# Tuning a minibinder against a Nudix hydrolase domain-containing protein

The target was a Nudix hydrolase domain-containing protein.

Target sequence: MHKGATEKGRMKSTKKDSGQKTGKAGTLLQQLARSPEKLFSGSFRQQIAALCFRPAKAGSGIEILVVTSRESGRWVIPKGWPMKRKKPYEAAEIEAWQEAGVRGKVRKKPVGSYTYLKSLDDGDVVPCVVDIFQIEVDEMADDFKERGERVLAWVSPDEAARRVREIELKSLLVEFVPR

Starting minibinder: MEFSEKEKAIMAASKLLRSLYYIEKKLEKEIEEAEKNGDDGDELEILKILLAIVQILYTFTIYFMKSQ

The two are predicted to dock like this:
Amino acid sequence: MHKGATEKGRMKSTKKDSGQKTGKAGTLLQQLARSPEKLFSGSFRQQIAALCFRPAKAGSGIEILVVTSRESGRWVIPKGWPMKRKKPYEAAEIEAWQEAGVRGKVRKKPVGSYTYLKSLDDGDVVPCVVDIFQIEVDEMADDFKERGERVLAWVSPDEAARRVREIELKSLLVEFVPR
Amino acid sequence: MEFSEKEKAIMAASKLLRSLYYIEKKLEKEIEEAEKNGDDGDELEILKILLAIVQILYTFTIYFMKSQ
């Protein structure tokens, strides 16, 4: 009788979430008031992403490249960490080539950014801000560093937004206008 | 695409988190500069209080996003 008992419906409860947050907030406030610099000096990590686009096969629209993350299998746009001796837009070019074998005209000014919580191996999260650089694709290759490690797809902006999970990224993709 | 109220709140939290981080780093720099210049008055203490508030909000914003 594994569920024995009674498993009823607390499918819809509005109080659980608020109770948990309120309890943790009180304790954290006390700790921070005593020595704030010791308790929550979190790291905010920065990443660089490439919004690779090309003309759609029919009509006047575009297609956007989405790839699966090697870490989570989720749909994202190509992205990686900053590179020490590279400008951010140059890092975006390198990531697009390494992850998907695509190159093109990159603009130096980012089209926007989004933030997500990246899961760490120990169960914690770290916030990451991702700066996005558009790339108008004019070259695609079959032989590139991460070939076979990711699923790649060229999709409409609306479909790209449906596939990715980060809400801010969805908004950026549906509103994207090539520059 | 239409976003639910929950999704709008998550998006706002994401933007707030970025802003809080930026403010935190600016305050840390101002405090460091004030201490380097030998300041020890009420203005330095106010900066430290503001930093603590920003760090608390940063933490709560992360917990909000995790709970979603």

All structures and binding effects here are model predictions, and experiments might show something different.

## The binder's N-terminal loop and first helix

Trial 1 made the binder mutations F3S and R18S, and predicted binding was greatly reduced. In the starting design, loop residue F3 rested against the target's I167, K170 and S171. R18, on the first helix, lay against target F44 and V129, hydrogen-bonded to T115 and formed a salt bridge with E168. Serine has neither phenylalanine's bulk nor arginine's reach and charge, which may explain why the variant had no reliable pose.

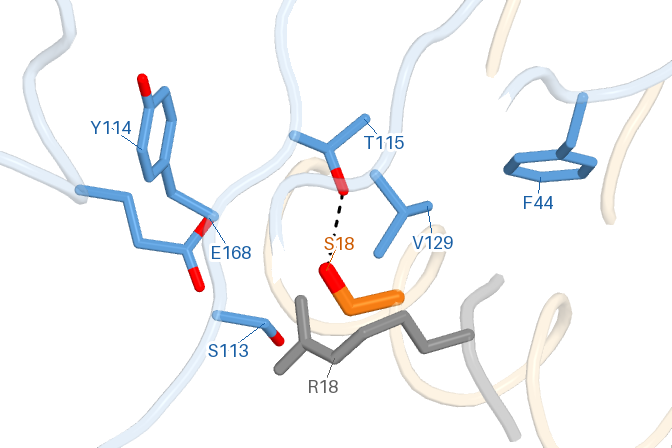
R18S near target F44, T115, V129 and E168, with the old side chain in gray, the new one in orange and target residues in blue. The close-ups each come from a single predicted structure, whose polar contacts are dashed; the text counts only contacts that most of the models share.

Trial 2 combined M11Q with F60R, sharply reducing predicted binding. The binder's M11 had nestled against target I167, E168 and S171, while F60, on the second helix, had no lasting target contact. No convincing complex emerged. Glutamine may be too polar beside I167, or arginine may have disturbed the binder itself.

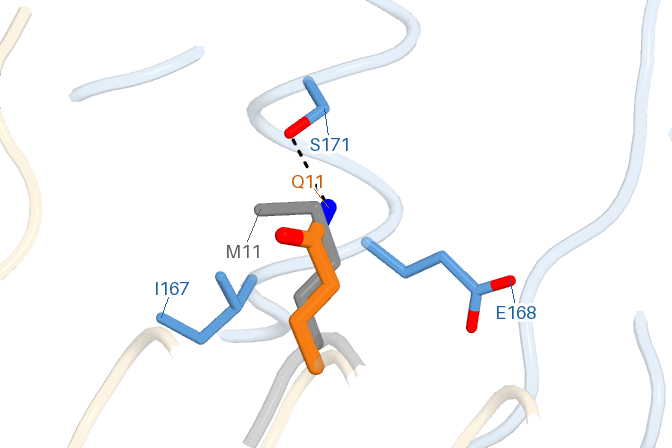
M11Q beside target I167, E168 and S171.

With F3L and R18L in trial 3, predicted binding was again much reduced. Binder L3 kept only target I167, L18 kept only F44, and the binder's M1 slipped off target R162. Leucine can supply nonpolar contact, but it cannot replace arginine's hydrogen bond to T115 or its salt bridge with E168, a likely part of the cost.

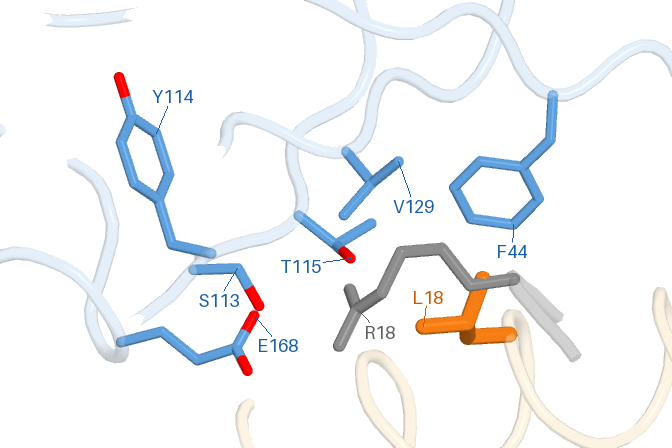
R18L with target F44, T115, V129 and E168.

Trial 4 tried F3Y and R18Q, and predicted binding was steeply reduced. The variant's placement was uncertain. Tyrosine preserves the ring that met target I167, whereas glutamine is shorter than arginine and has no charge to pair with target E168. That made R18Q the likelier culprit, though it was not tested alone.

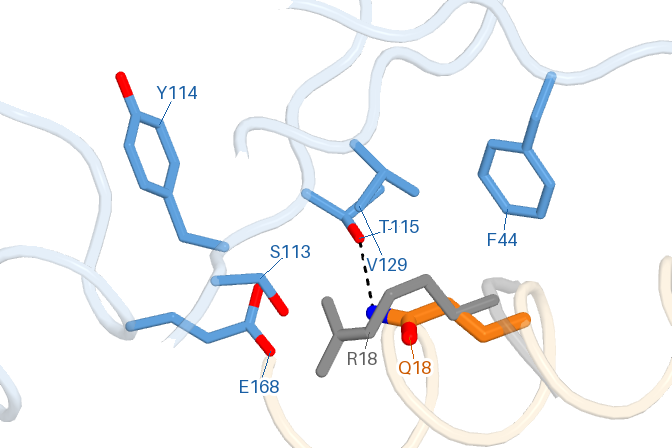
R18Q near target T115, V129 and E168.

In trial 5, E7V and F60Y left predicted binding heavily reduced. The binder's E7 had leaned on target I167, and the variant found no dependable pose. That lone contact does little to explain the loss. Valine is less comfortable in a helix than glutamate, but the new hydroxyl at binder position 60 could also have mattered.

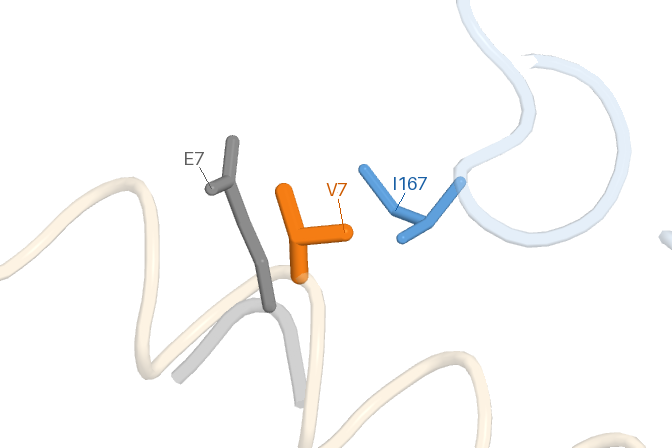
E7V beside target I167, with the variant laid onto the earlier design's pose.

Trial 6 introduced F3I and F60I, which reduced predicted binding. The binder shifted: I3 only grazed target I167, I60 brushed L28, and the binder's M1 left target A161 and R162. With R18 intact, this suggested that F3's broad ring helps seat the N-terminal loop, although F60I may share the blame.

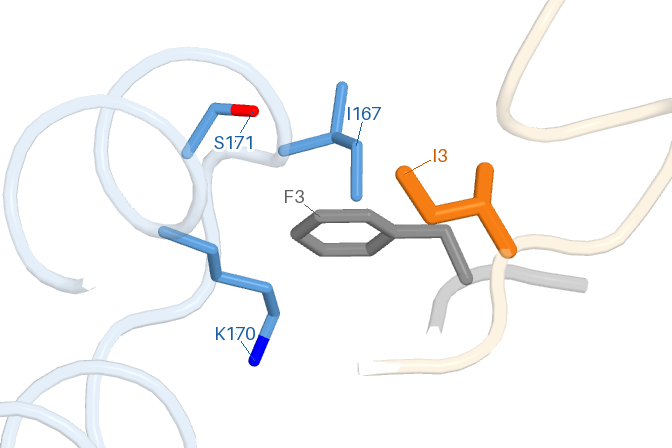
F3I with target I167, K170 and S171.

Predicted binding was greatly reduced in trial 7, which paired R18L with F64V. Binder F64 had no persistent target contact, and the variant could not be placed reliably. F3 was untouched this time, strengthening the inference that losing R18's polar bonds was costly. The starting sequence remained the best design so far.

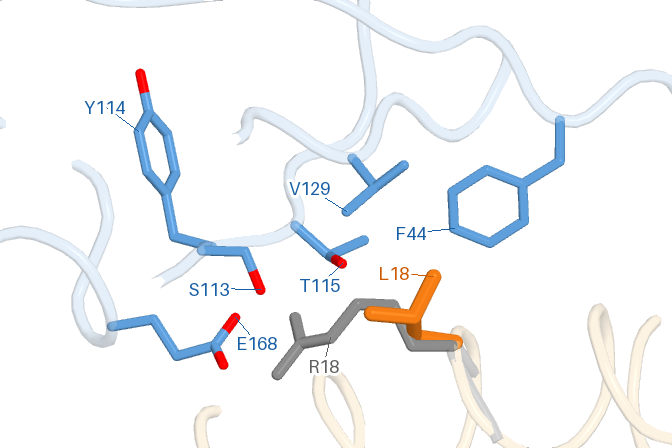
R18L near target T115, V129 and E168, with the variant laid onto the earlier design's pose.

## Both helices and the surface around target F40 and F44

Trial 8 brought in M11I and Q55Y, and predicted binding improved. On the binder's second helix, Q55 had only skimmed target L32 and P36, whereas Y55 lay against P36, L39 and F40. A large ring plausibly suits this oily patch better than an amide. Binder I11 retained only target I167.

The binder also moved. Its S14 gained a hydrogen bond to the target's T115 backbone, R18 reached target S113, and K48 met target A33. Meanwhile, binder M1 lost target R162 and K170, and I56 lost target L32. Neither mutation can take sole credit, and both were carried forward.

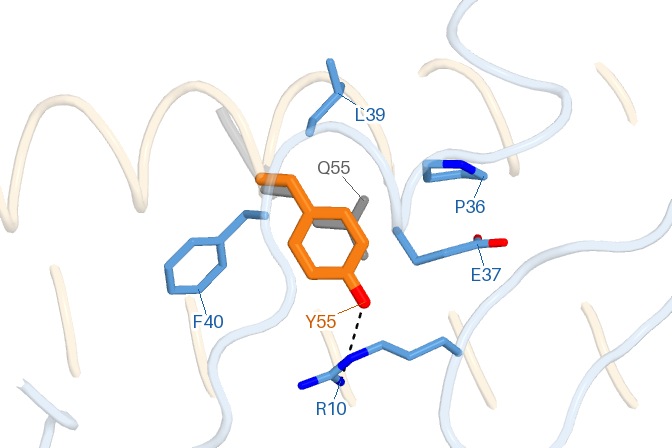
Q55Y with target P36, L39 and F40, with the old binder laid onto the new pose.

Trial 9 added S14A and Y21V on the first helix, and predicted binding was reduced from that of the best design so far. Binder A14 had no hydroxyl to bond with the target's T115 backbone and made only faint contact with T115 and E168. V21 still touched target F44, as Y21 had. The pose changed, with binder Y58 moving from target F44 to G42 and S43, and T59 replacing I62 against target F40. Trimming both side chains may have loosened the fit.

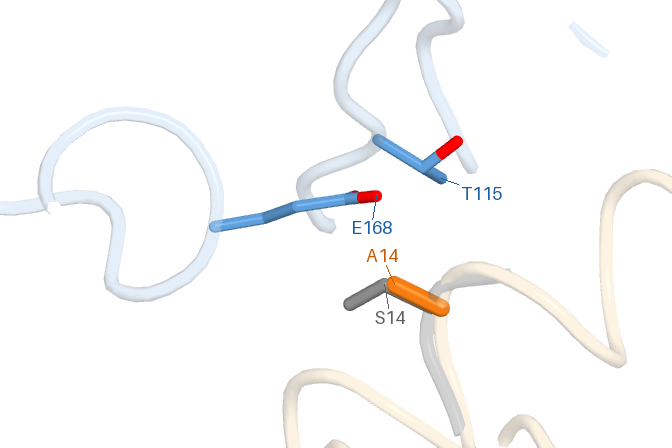
S14A beside target T115 and E168.

Y21I and K25L followed in trial 10, greatly improving predicted binding. Binder I21 kept target F44 and added P127. One helical turn along, K25 had made no consistent contact, but L25 settled against F44 too. Together they probably gave that aromatic ring a better nonpolar partner, though their separate contributions are unknown.

As the pose adjusted, binder E45 left target Q30, Y55 left target P36, and S14 lost its hydrogen bond to the target's T115 backbone, so that bond was apparently dispensable. Both mutations joined M11I and Q55Y in the best design so far.

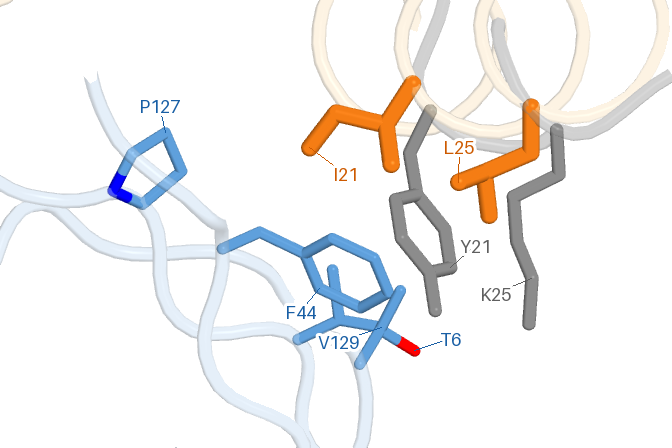
Y21I and K25L with target F44, P127 and V129.

## The target's I167 and E168, and the patch from L29 to G42

Trial 11 tested I11K with R18Q, and predicted binding was sharply reduced. In the best design so far, binder I11 sat against target I167, E168 and S171. R18 lay along target S113, Y114 and V129, still bonded to T115 and E168. The variant had no trustworthy pose. A lysine near E168 evidently did not make up for the lost arginine, and its charge may be unwelcome beside I167.

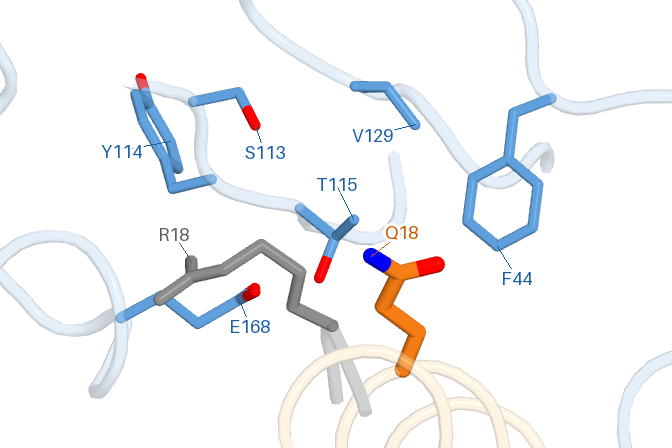
R18Q with target S113, Y114, T115, V129 and E168.

After E32Y and I49T in trial 12, predicted binding was essentially unchanged. Binder position 32 stayed clear of the target with either side chain. On the second helix, T49 touched target L29 as I49 had, perhaps through its methyl group, while binder I11 lost target E168. Both positions seemed tolerant, but neither mutation was kept.

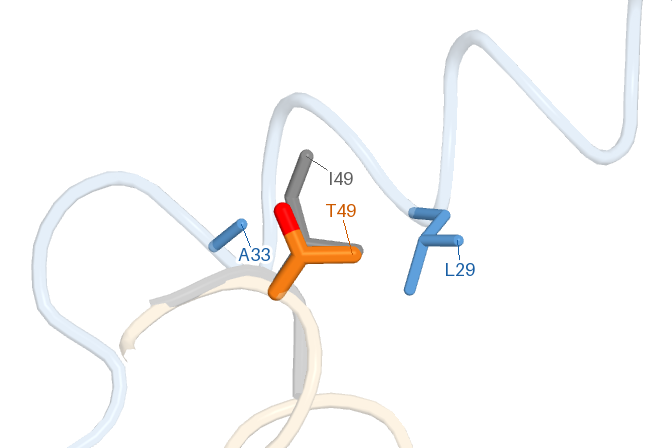
I49T beside target L29 and A33.

Trial 13 paired E7K with Y55D and greatly reduced predicted binding. Binder E7 had touched target I167, Y55 had covered target L39 and F40, and the variant lacked a credible pose. Aspartate is short and charged, a poor match for that nonpolar patch, but reversing the charge at position 7 could have been just as damaging.

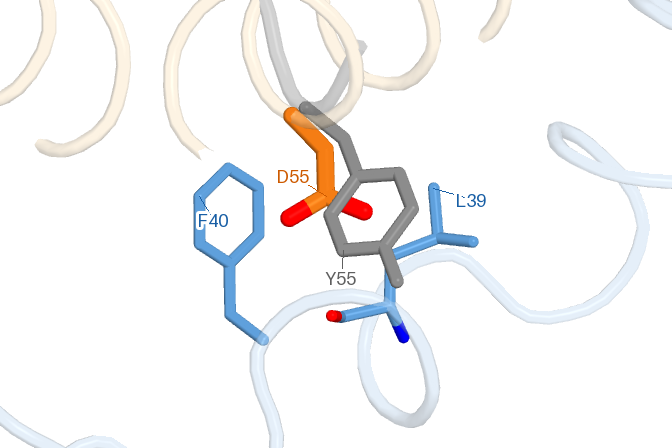
Y55D near target L39 and F40, with the variant laid onto the earlier design's pose.

Trial 14 made I53V and Y55L, with predicted binding about unchanged. The shorter binder V53 kept only a light touch on target L29. L55 met target P36 in place of L39 and F40, and binder I11 lost target E168. Position 55 therefore seemed to need a sizeable nonpolar side chain more than a ring specifically. These mutations were set aside.

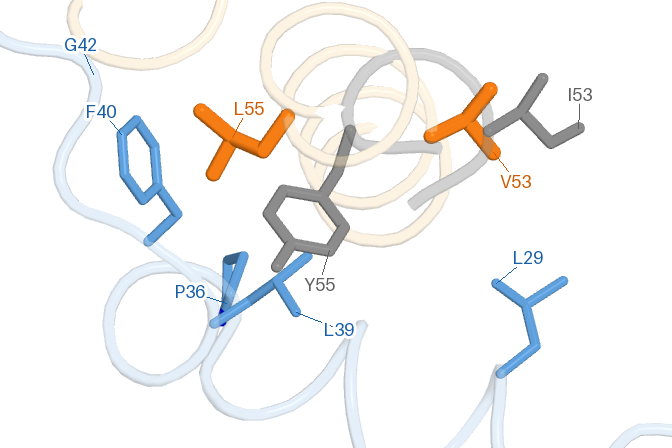
Y55L and I53V with target L29, P36, L39 and F40.

For E7K with E32D, in trial 15, predicted binding was strongly reduced. No well-defined complex formed. Binder position 32 lay off the interface and had already accepted tyrosine, so suspicion fell on E7K. Binder E7's contact with target I167 does not account for so large an effect, though a lysine there might be repelled by the target's nearby K170.

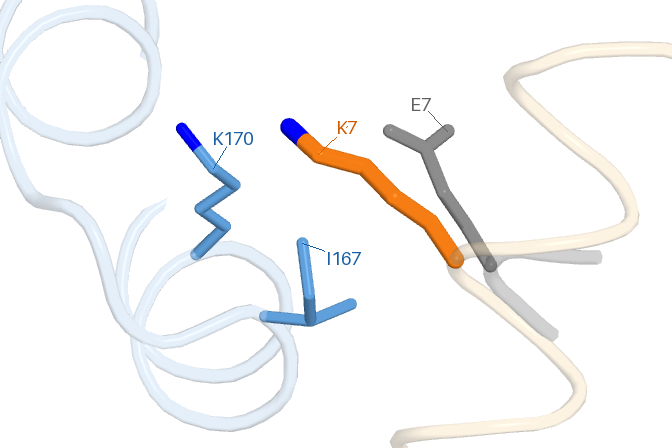
E7K near target I167 and K170, with the variant laid onto the earlier design's pose.

Trial 16 combined R18I and E35I, and predicted binding was greatly reduced. Binder E35 had no regular target contact, and the variant's pose was unreliable. Isoleucine at position 18 cannot bond to target T115 or E168, which fits the losses seen alongside serine, leucine and glutamine there.

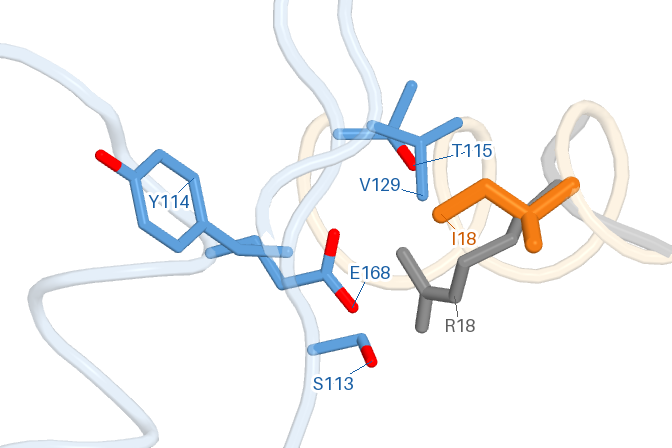
R18I near target T115, V129 and E168, with the variant laid onto the earlier design's pose.

With E24R and Y58Q in trial 17, predicted binding was largely unchanged. Binder E24 had rested on target F40, while R24 reached G42 and hydrogen-bonded to its backbone. Binder Y58 had covered target F40 and P127, but Q58 merely brushed G42. In the shifted pose, binder Y55 gained target G42 and T59 gained target F40. The gains may have offset the lost ring, and the mutations were not adopted.

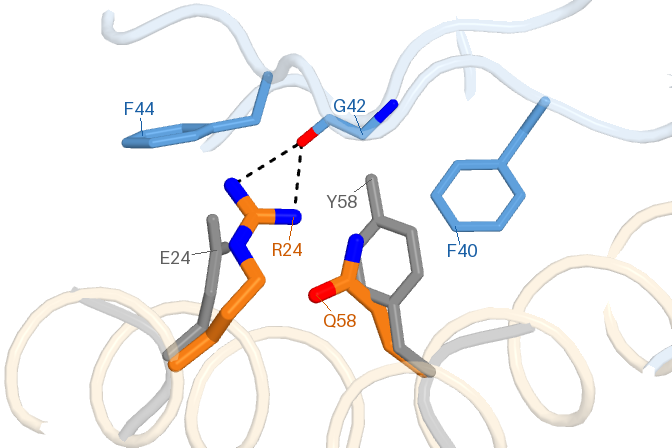
E24R and Y58Q with target F40, G42 and F44, with the old binder laid onto the new pose.

## The whole interface

The best design overall came from trial 10 and carried M11I, Y21I, K25L and Q55Y. Its predicted binding was greatly improved over the start, and its interface was modelled with confidence.

Final sequence: MEFSEKEKAIIAASKLLRSLIYIELKLEKEIEEAEKNGDDGDELEILKILLAIVYILYTFTIYFMKSQ

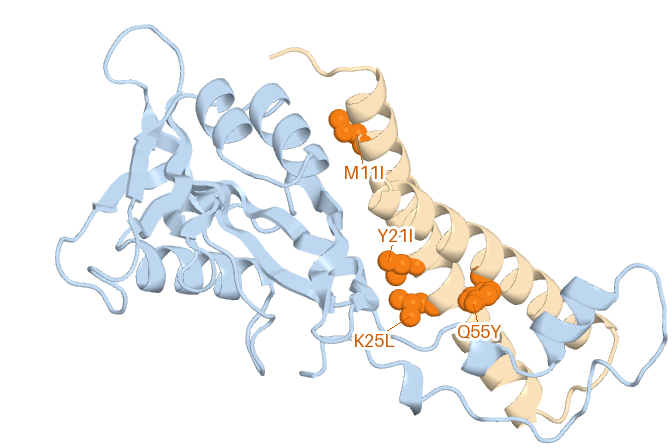
The final complex, with the target in pale blue, the binder in pale orange and the side chains changed from the start as orange spheres.

Since mutations always came in pairs, the lessons for single positions are inferences. Most consistently, the predictions favor arginine at binder position 18, long enough to lie along the target's strands while bonding to T115 and E168. Around target I167, K170 and S171, they favor phenylalanine at binder position 3, glutamate at 7 and a nonpolar residue such as isoleucine at 11.

Elsewhere, the predictions favor nonpolar coverage: isoleucine at binder position 21 and leucine at 25 against target F44, and tyrosine or leucine at 55 against the target's P36, L39 and F40 patch. Binder positions 24, 32, 49, 53 and 58 accepted the changes in the neutral pairs. The predictions argue against replacing R18 or E7, shrinking F3, putting polar or charged side chains at 11, placing aspartate at 55, or trimming positions 14 and 21 together.